# Side-chain changes in a minibinder against superoxide reductase

The binder covers an exposed β-strand edge of superoxide reductase from Eubacteriales, together with the neighbouring sheet surface and loops, where hydrophobic side chains lie among polar groups.

Target sequence: MKFFKCNNDSLVVPVTKNFTSTDSLQSAEEITPNTVDAAEEKHKPVVTVSGKNVTVNVGSVAHPMTEEHSITSVILETQNGGQFKYLPHDSEPIVHFELGSSDQPIAAYAYCNLHGLWKVDID

Starting binder sequence (90 residues): SMNPLLEAYLARIREQGSPRIEVEDDSIIVRIGGYVVTFSYDPDDDTVFMRIEYEGEPFEGIEAFFFQLFADEEFRDALRDFFRELRRQQ

The two are predicted to dock like this:
């Protein structure tokens, strides 16, 4: 899964098995997960899978959630696609997803407005 | 009934192809170009989320359109307000 930043603080996430074109994402900059030097324990998502329920906590130590510094979005990559949720700055850095029929989780991502994109693989 | 703002966003979705759009109590389901895109309302935390799933040969650019659309806070607010109103009328 590739990630692009198209607006000031907006995150654009194309979800495709074979996405190779950026023509629809003109002016977007691709961003790479796990490249910012910041606290991994607060940024790397922690994933719990129970049946079809996937819970993503950011991270093993809860990330700050303020207007100035927050996890703004969480993404679940799956075999059949992806799920996406924006978080209010005054919420907990936790997202609950439900998998579709015959789907499997692949990775979870969290975007921090100060410290960029973070990824964990789901084994 | 949908508010005019949400209708304008749905019109933009219809410009991407020949979508089939279904409205349920807590979700709007859009079938377009081999994708099923679901906008869902979670009443427990008063938020919306988007799910994209493949059903066939993917049409290039549809994913980017929907992610850009869902990144628009006005669109998310319009969805939330629509579903909140539906629940109040029940």

Strand 4 of the binder pairs with this edge, with M50, I52 and Y54 making backbone hydrogen bonds to target F84, G82 and N80, respectively. Binder D45, T47 and F49 gather around target K85. Helix 2 lies across target V13, P14, T16, S21, L25, F84 and Y86.

All structures and binding effects described here are computed estimates that still require experimental confirmation. Each candidate derives from the best design so far, called the parent, and is compared with it.

## R51L and Y54Q

For R51L with Y54Q, predicted binding is much lower. In the parent's strand 4, R51 rests against target Q83, and Y54 against target T16, N80 and G81. The candidate cannot be placed reliably on the target, so neither its contacts nor the share of each change can be established.

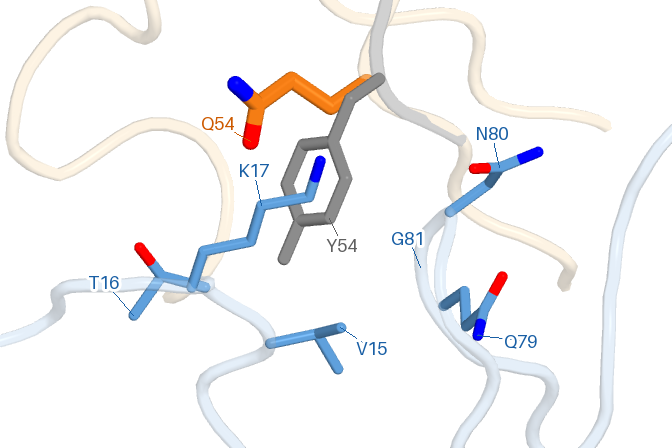
Y54Q overlaid on the parent's pose near target T16, N80 and G81, with the old side chain gray, the new one orange and target residues blue. Each close-up shows one of several predicted models, with close polar atoms joined by dashes; the text follows the consensus of the predictions, so the two can differ.

## F49M and R76E

Against the parent, F49M with R76E likely ties on binding. On strand 4, methionine keeps the contact with target K85 and also reaches F97. On helix 3, glutamate gives up most of the arginine's contact with target Y86. A gain and a loss may be cancelling.

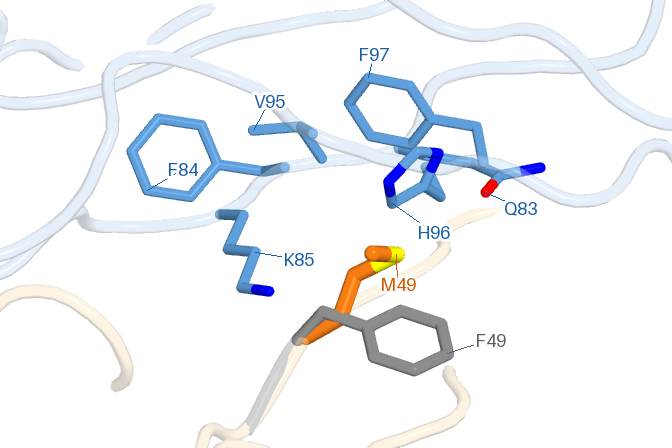
F49M beside target K85 and F97.

## E60W and Q68H

Introducing E60W and Q68H into helix 2 leaves predicted affinity about the same. Position 60 trades a hydrogen bond to target S21 for packing against F19, while position 68 stays peripheral. Binder P58 and F67 gain contacts with target T16 and V12, respectively, but binder A64 loses target L25.

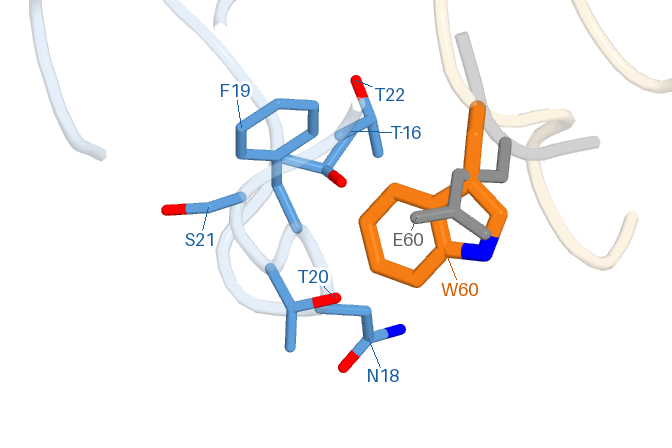
E60W next to target F19 and S21.

## M50K

For M50K, computed binding is much lower. The parent's M50 pairs its backbone with target F84, whereas the lysine variant has no dependable bound model. Lysine could form the same backbone bond, so the likely cost is a charge that must shed water beside the target's aromatic ring.

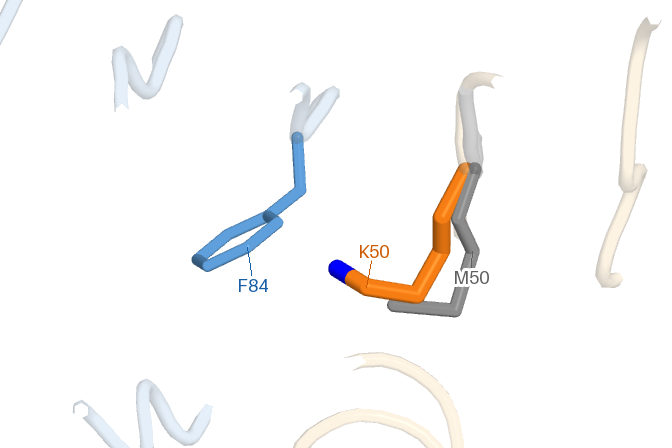
M50K overlaid on the parent's pose beside target F84.

## Y54L and E60M

Y54L with E60M likely ties with the parent on binding. L54 only grazes target T16 and N80 and loses the backbone bond to N80, while M60 gives up the hydrogen bond to target S21. The contacts do not explain the tie, unless these interactions contribute little.

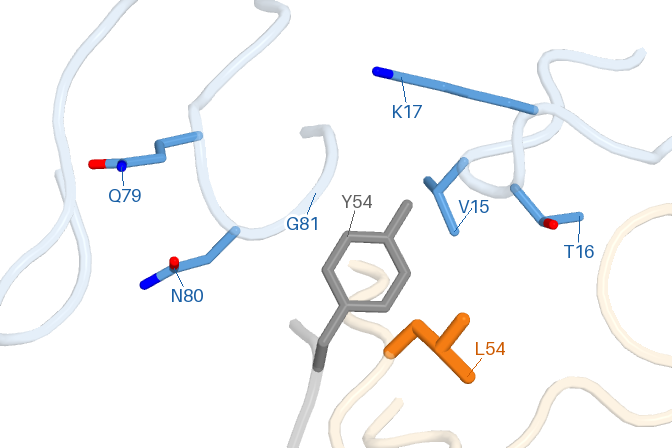
Y54L near target T16, N80 and G81.

## G61Y and R76V

Introducing G61Y and R76V decreases predicted affinity. G61 in helix 2 lies near target S24, but tyrosine finds no lasting partner. V76, like arginine, meets target Y86. Contacts shift elsewhere: binder D42 gains a salt bridge to target K85, while binder Y54 loses target T16 and G81. This suggests a less favorable seating.

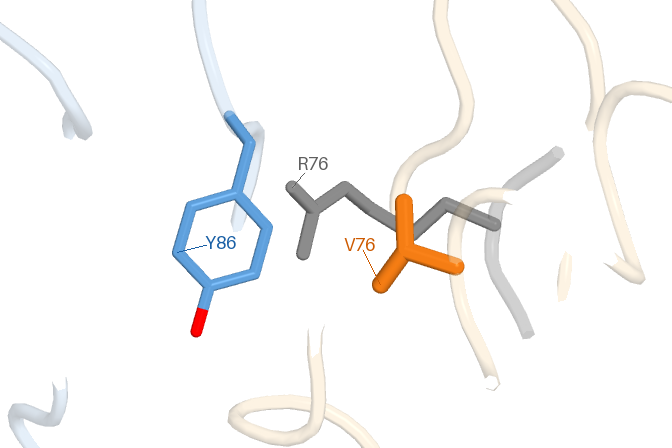
R76V beside target Y86.

## Y35K

For Y35K, modelled binding is steady. The tyrosine on strand 3 only brushes target T16, and lysine makes no persistent contact, consistent with a position at the rim. Binder E60 stops packing against target S21, and binder E63 loses its bond to the target T16 backbone, without evident cost.

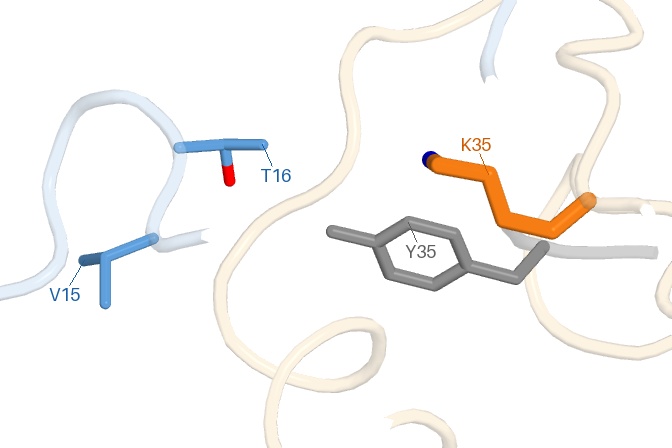
Y35K near target V15 and T16.

## F49Q and M50V

Against the parent, F49Q with M50V likely wins on binding. Q49 stays against target K85 and adds a hydrogen bond to the target H96 backbone. V50 preserves the strand pairing with target F84 and now packs against it too. Either change could be responsible, and both are carried forward.

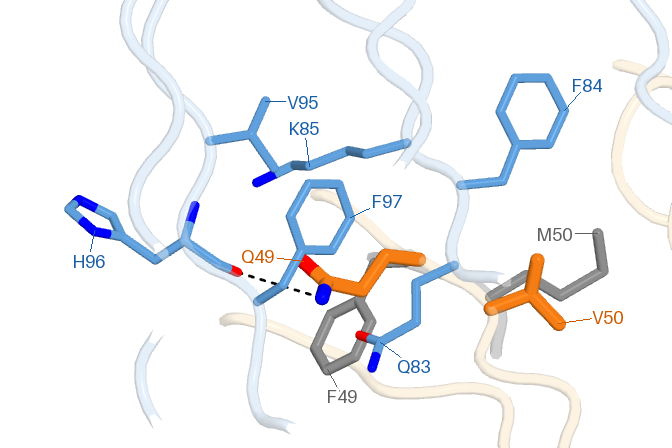
F49Q and M50V with target F84, K85 and H96.

## Y54N and A64W

Introducing Y54N and A64W leaves expected affinity essentially unchanged. N54 keeps the backbone bond to target N80 but loses the tyrosine's packing. W64 extends the alanine's contact with target F19 to S24 and L25, while binder Q68 loses its hold on both. The larger ring may simply take over its neighbour's role.

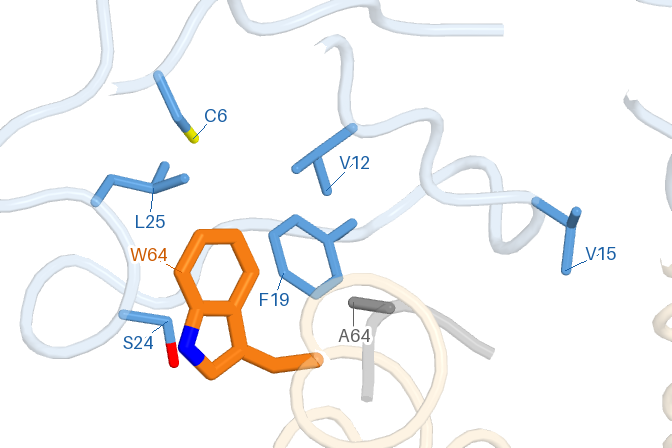
A64W among target F19, S24 and L25.

## R51E and A64G

For R51E with A64G, predicted binding is much lower. The parent's R51 lies against target Q83 and bonds to the target E98 backbone, and its A64 touches target F19. The candidate yields no trustworthy pose. Glutamate may be repelled near target E98, and glycine may loosen helix 2, but the effects cannot be separated.

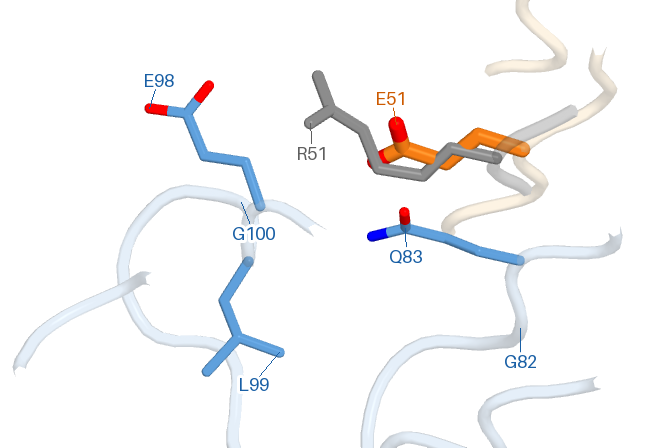
R51E near target Q83 and E98.

## E53R and E57L

Against the parent, E53R with E57L likely loses on binding by a wide margin. On strand 4, E53 skirts target N80, G100 and S101, whereas arginine settles against N80. Binder loop position 57 has no stable target contact in either form. These contacts do not account for the loss.

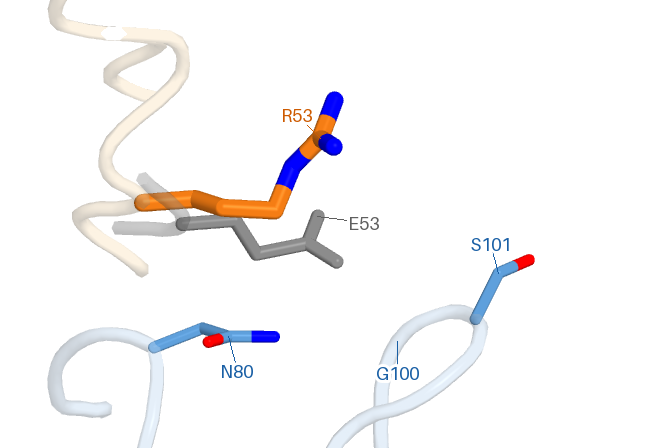
E53R beside target N80, G100 and S101.

## R51T and E63L

Introducing R51T and E63L sharply decreases predicted affinity. Threonine loses the arginine's contacts with target Q83 and E98. In helix 2, leucine cannot make the glutamate's hydrogen bond to target T16 and instead meets V13 and P14. The binder adopts a different pose, suggesting that one or both polar residues help to position it.

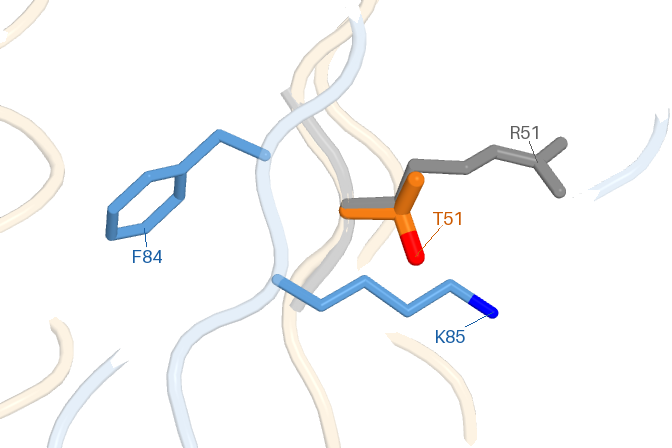
R51T near target F84 and K85, with the parent overlaid on the new pose.

## F59D and F67H

For F59D with F67H, computed binding is higher. F67 in helix 2 touches target P14 and F84. Histidine sits against target V12, V13 and F84 and hydrogen-bonds to the V13 backbone, which phenylalanine cannot do. That bond is a plausible cause, although binder loop position 59, without lasting target contact, could act indirectly. Both changes enter the parent.

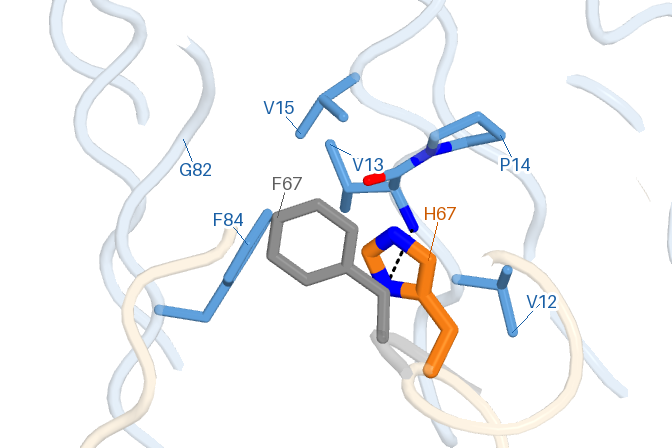
F67H among target V12, V13 and F84.

## Q49M and E53A

Q49M with E53A likely loses to the parent on binding. Methionine lies against target K85 and F97 as glutamine does, but lacks its amide. Alanine removes a negative charge near target D103, along with most of the packing against target N80. Any relief of repulsion appears to be outweighed.

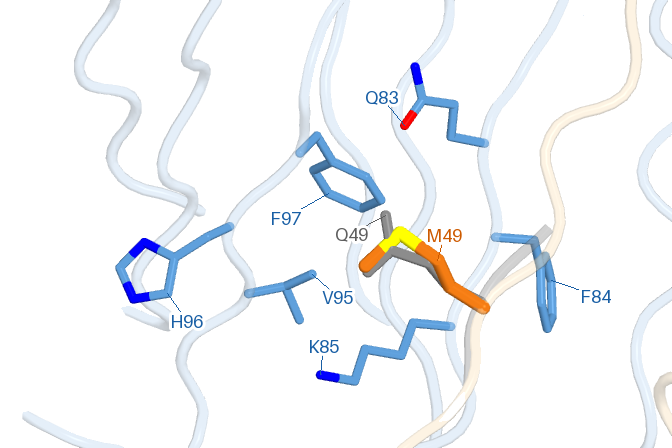
Q49M beside target K85 and F97.

## V50M

Introducing V50M increases predicted affinity. Both residues pair with the backbone of target F84 and pack against it, so the contacts alone do not explain the gain. The longer, flexible methionine may fit the ring better. It is carried forward, and its advantage here hints that F49Q drove the earlier paired gain.

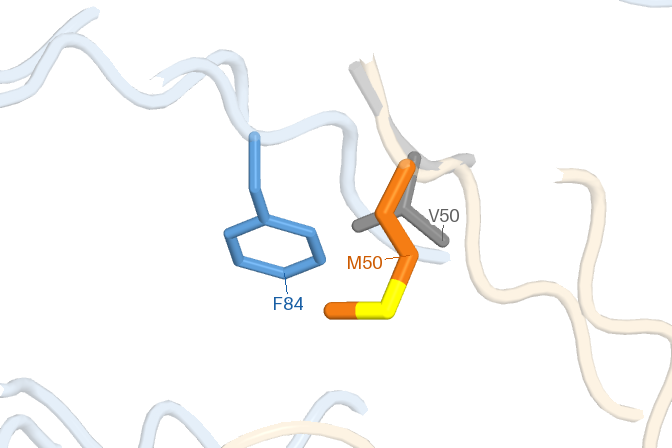
V50M beside target F84.

## M50Y and E63D

For M50Y with E63D, modelled binding is much lower. Tyrosine retains the contacts with target F84 but may be too bulky there. The shorter D63 keeps a hydrogen bond to target T16 and touches F19, yet no longer reaches target P14 or the V15 backbone. Either change could cause the drop.

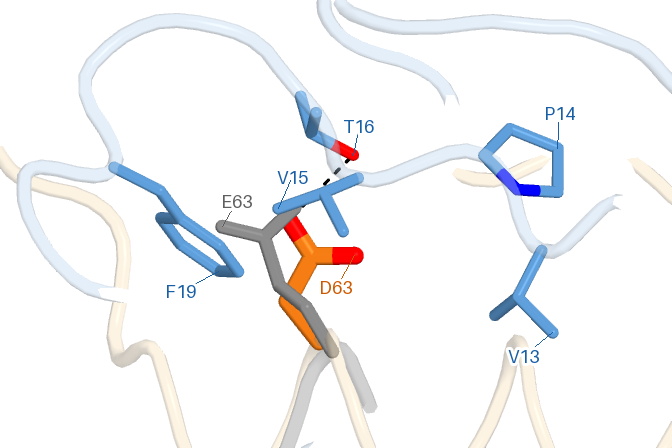
E63D near target P14, V15, T16 and F19.

## Q49I and A64I

Against the parent, Q49I with A64I likely wins on binding. I49 gives up the bond to the target H96 backbone and lays a strand-favoring, nonpolar side chain against target K85 and F97. Where A64 scarcely reaches the target, I64 meets target F19 and L25. Better hydrophobic packing at either site may explain the gain, and both changes are kept.

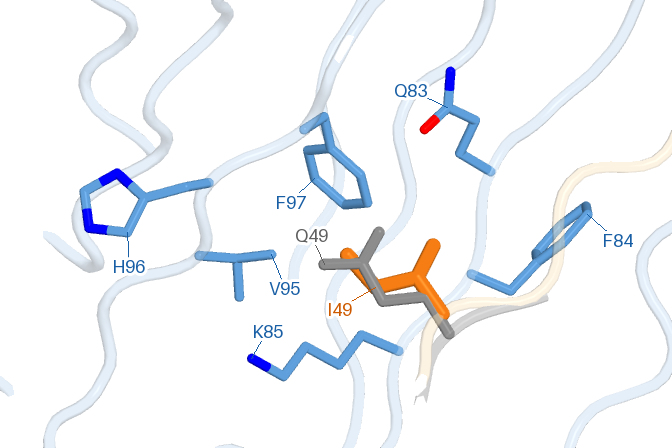
Q49I beside target K85, H96 and F97.

## I49Q and H67F

Introducing I49Q and H67F decreases predicted affinity. Glutamine regains the bond to the target H96 backbone. Phenylalanine keeps the packing against target V12, V13 and F84 but loses the bond to the V13 backbone. The result fits a role for the histidine's hydrogen bond without isolating it, and the parent is retained.

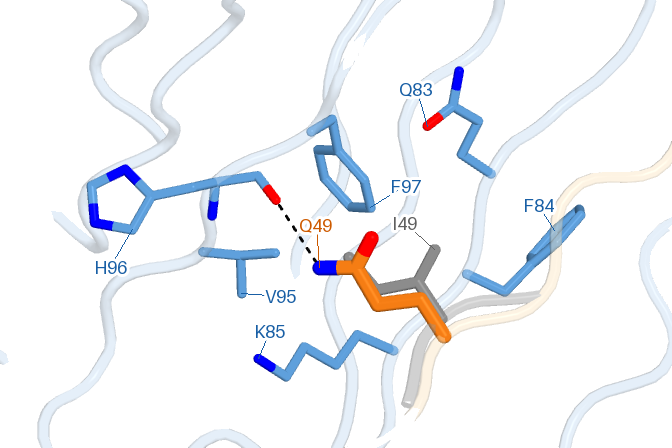
I49Q beside target K85, H96 and F97.

## The design with F49I, F59D, A64I and F67H

The best design overall is the candidate produced by Q49I and A64I. It differs from the start by F49I, F59D, A64I and F67H, and is predicted to bind far better, with a confidently modelled interface.

Its sequence: SMNPLLEAYLARIREQGSPRIEVEDDSIIVRIGGYVVTFSYDPDDDTVIMRIEYEGEPDEGIEIFFHQLFADEEFRDALRDFFRELRRQQ

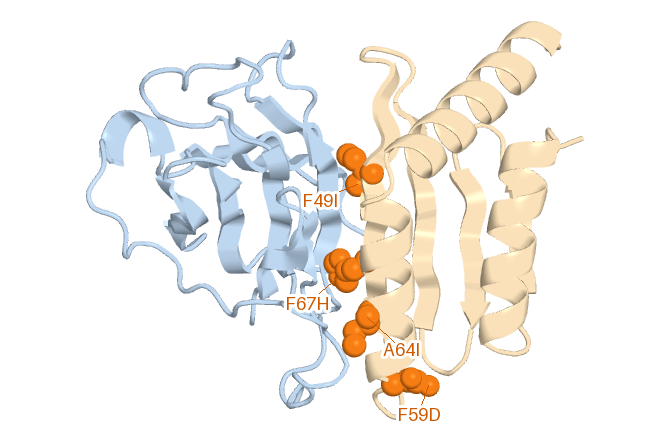
The whole complex, with the target pale blue, the binder pale orange and the side chains that differ from the start as orange spheres.

## What the predictions favor

The predictions favor a binder strand whose positions 50, 52 and 54 pair with the backbone of target F84, G82 and N80. Methionine is the preferred residue among those tried at 50, and I52 adds nonpolar contact with target V15 and F84. Isoleucine suits position 49, beside target K85 and F97, while D45 and T47 give that lysine polar partners. R51 is best kept against target Q83, since every candidate replacing it fares far worse, though always with a second change.

On helix 2, the favored combination is a glutamate at 63 long enough to reach target V15 and T16, an aliphatic side chain at 64 against target F19 and L25, and a histidine at 67 that both packs and bonds to the target V13 backbone. Binder F70, A71 and R76 cover target Y86. Positions 35, 60 and 68 appear tolerant.

The clearest thing to avoid is lysine at binder position 50. Paired changes also argue, less directly, against tyrosine at 50, arginine or alanine at 53, a shorter or nonpolar residue at 63, and glycine at 64.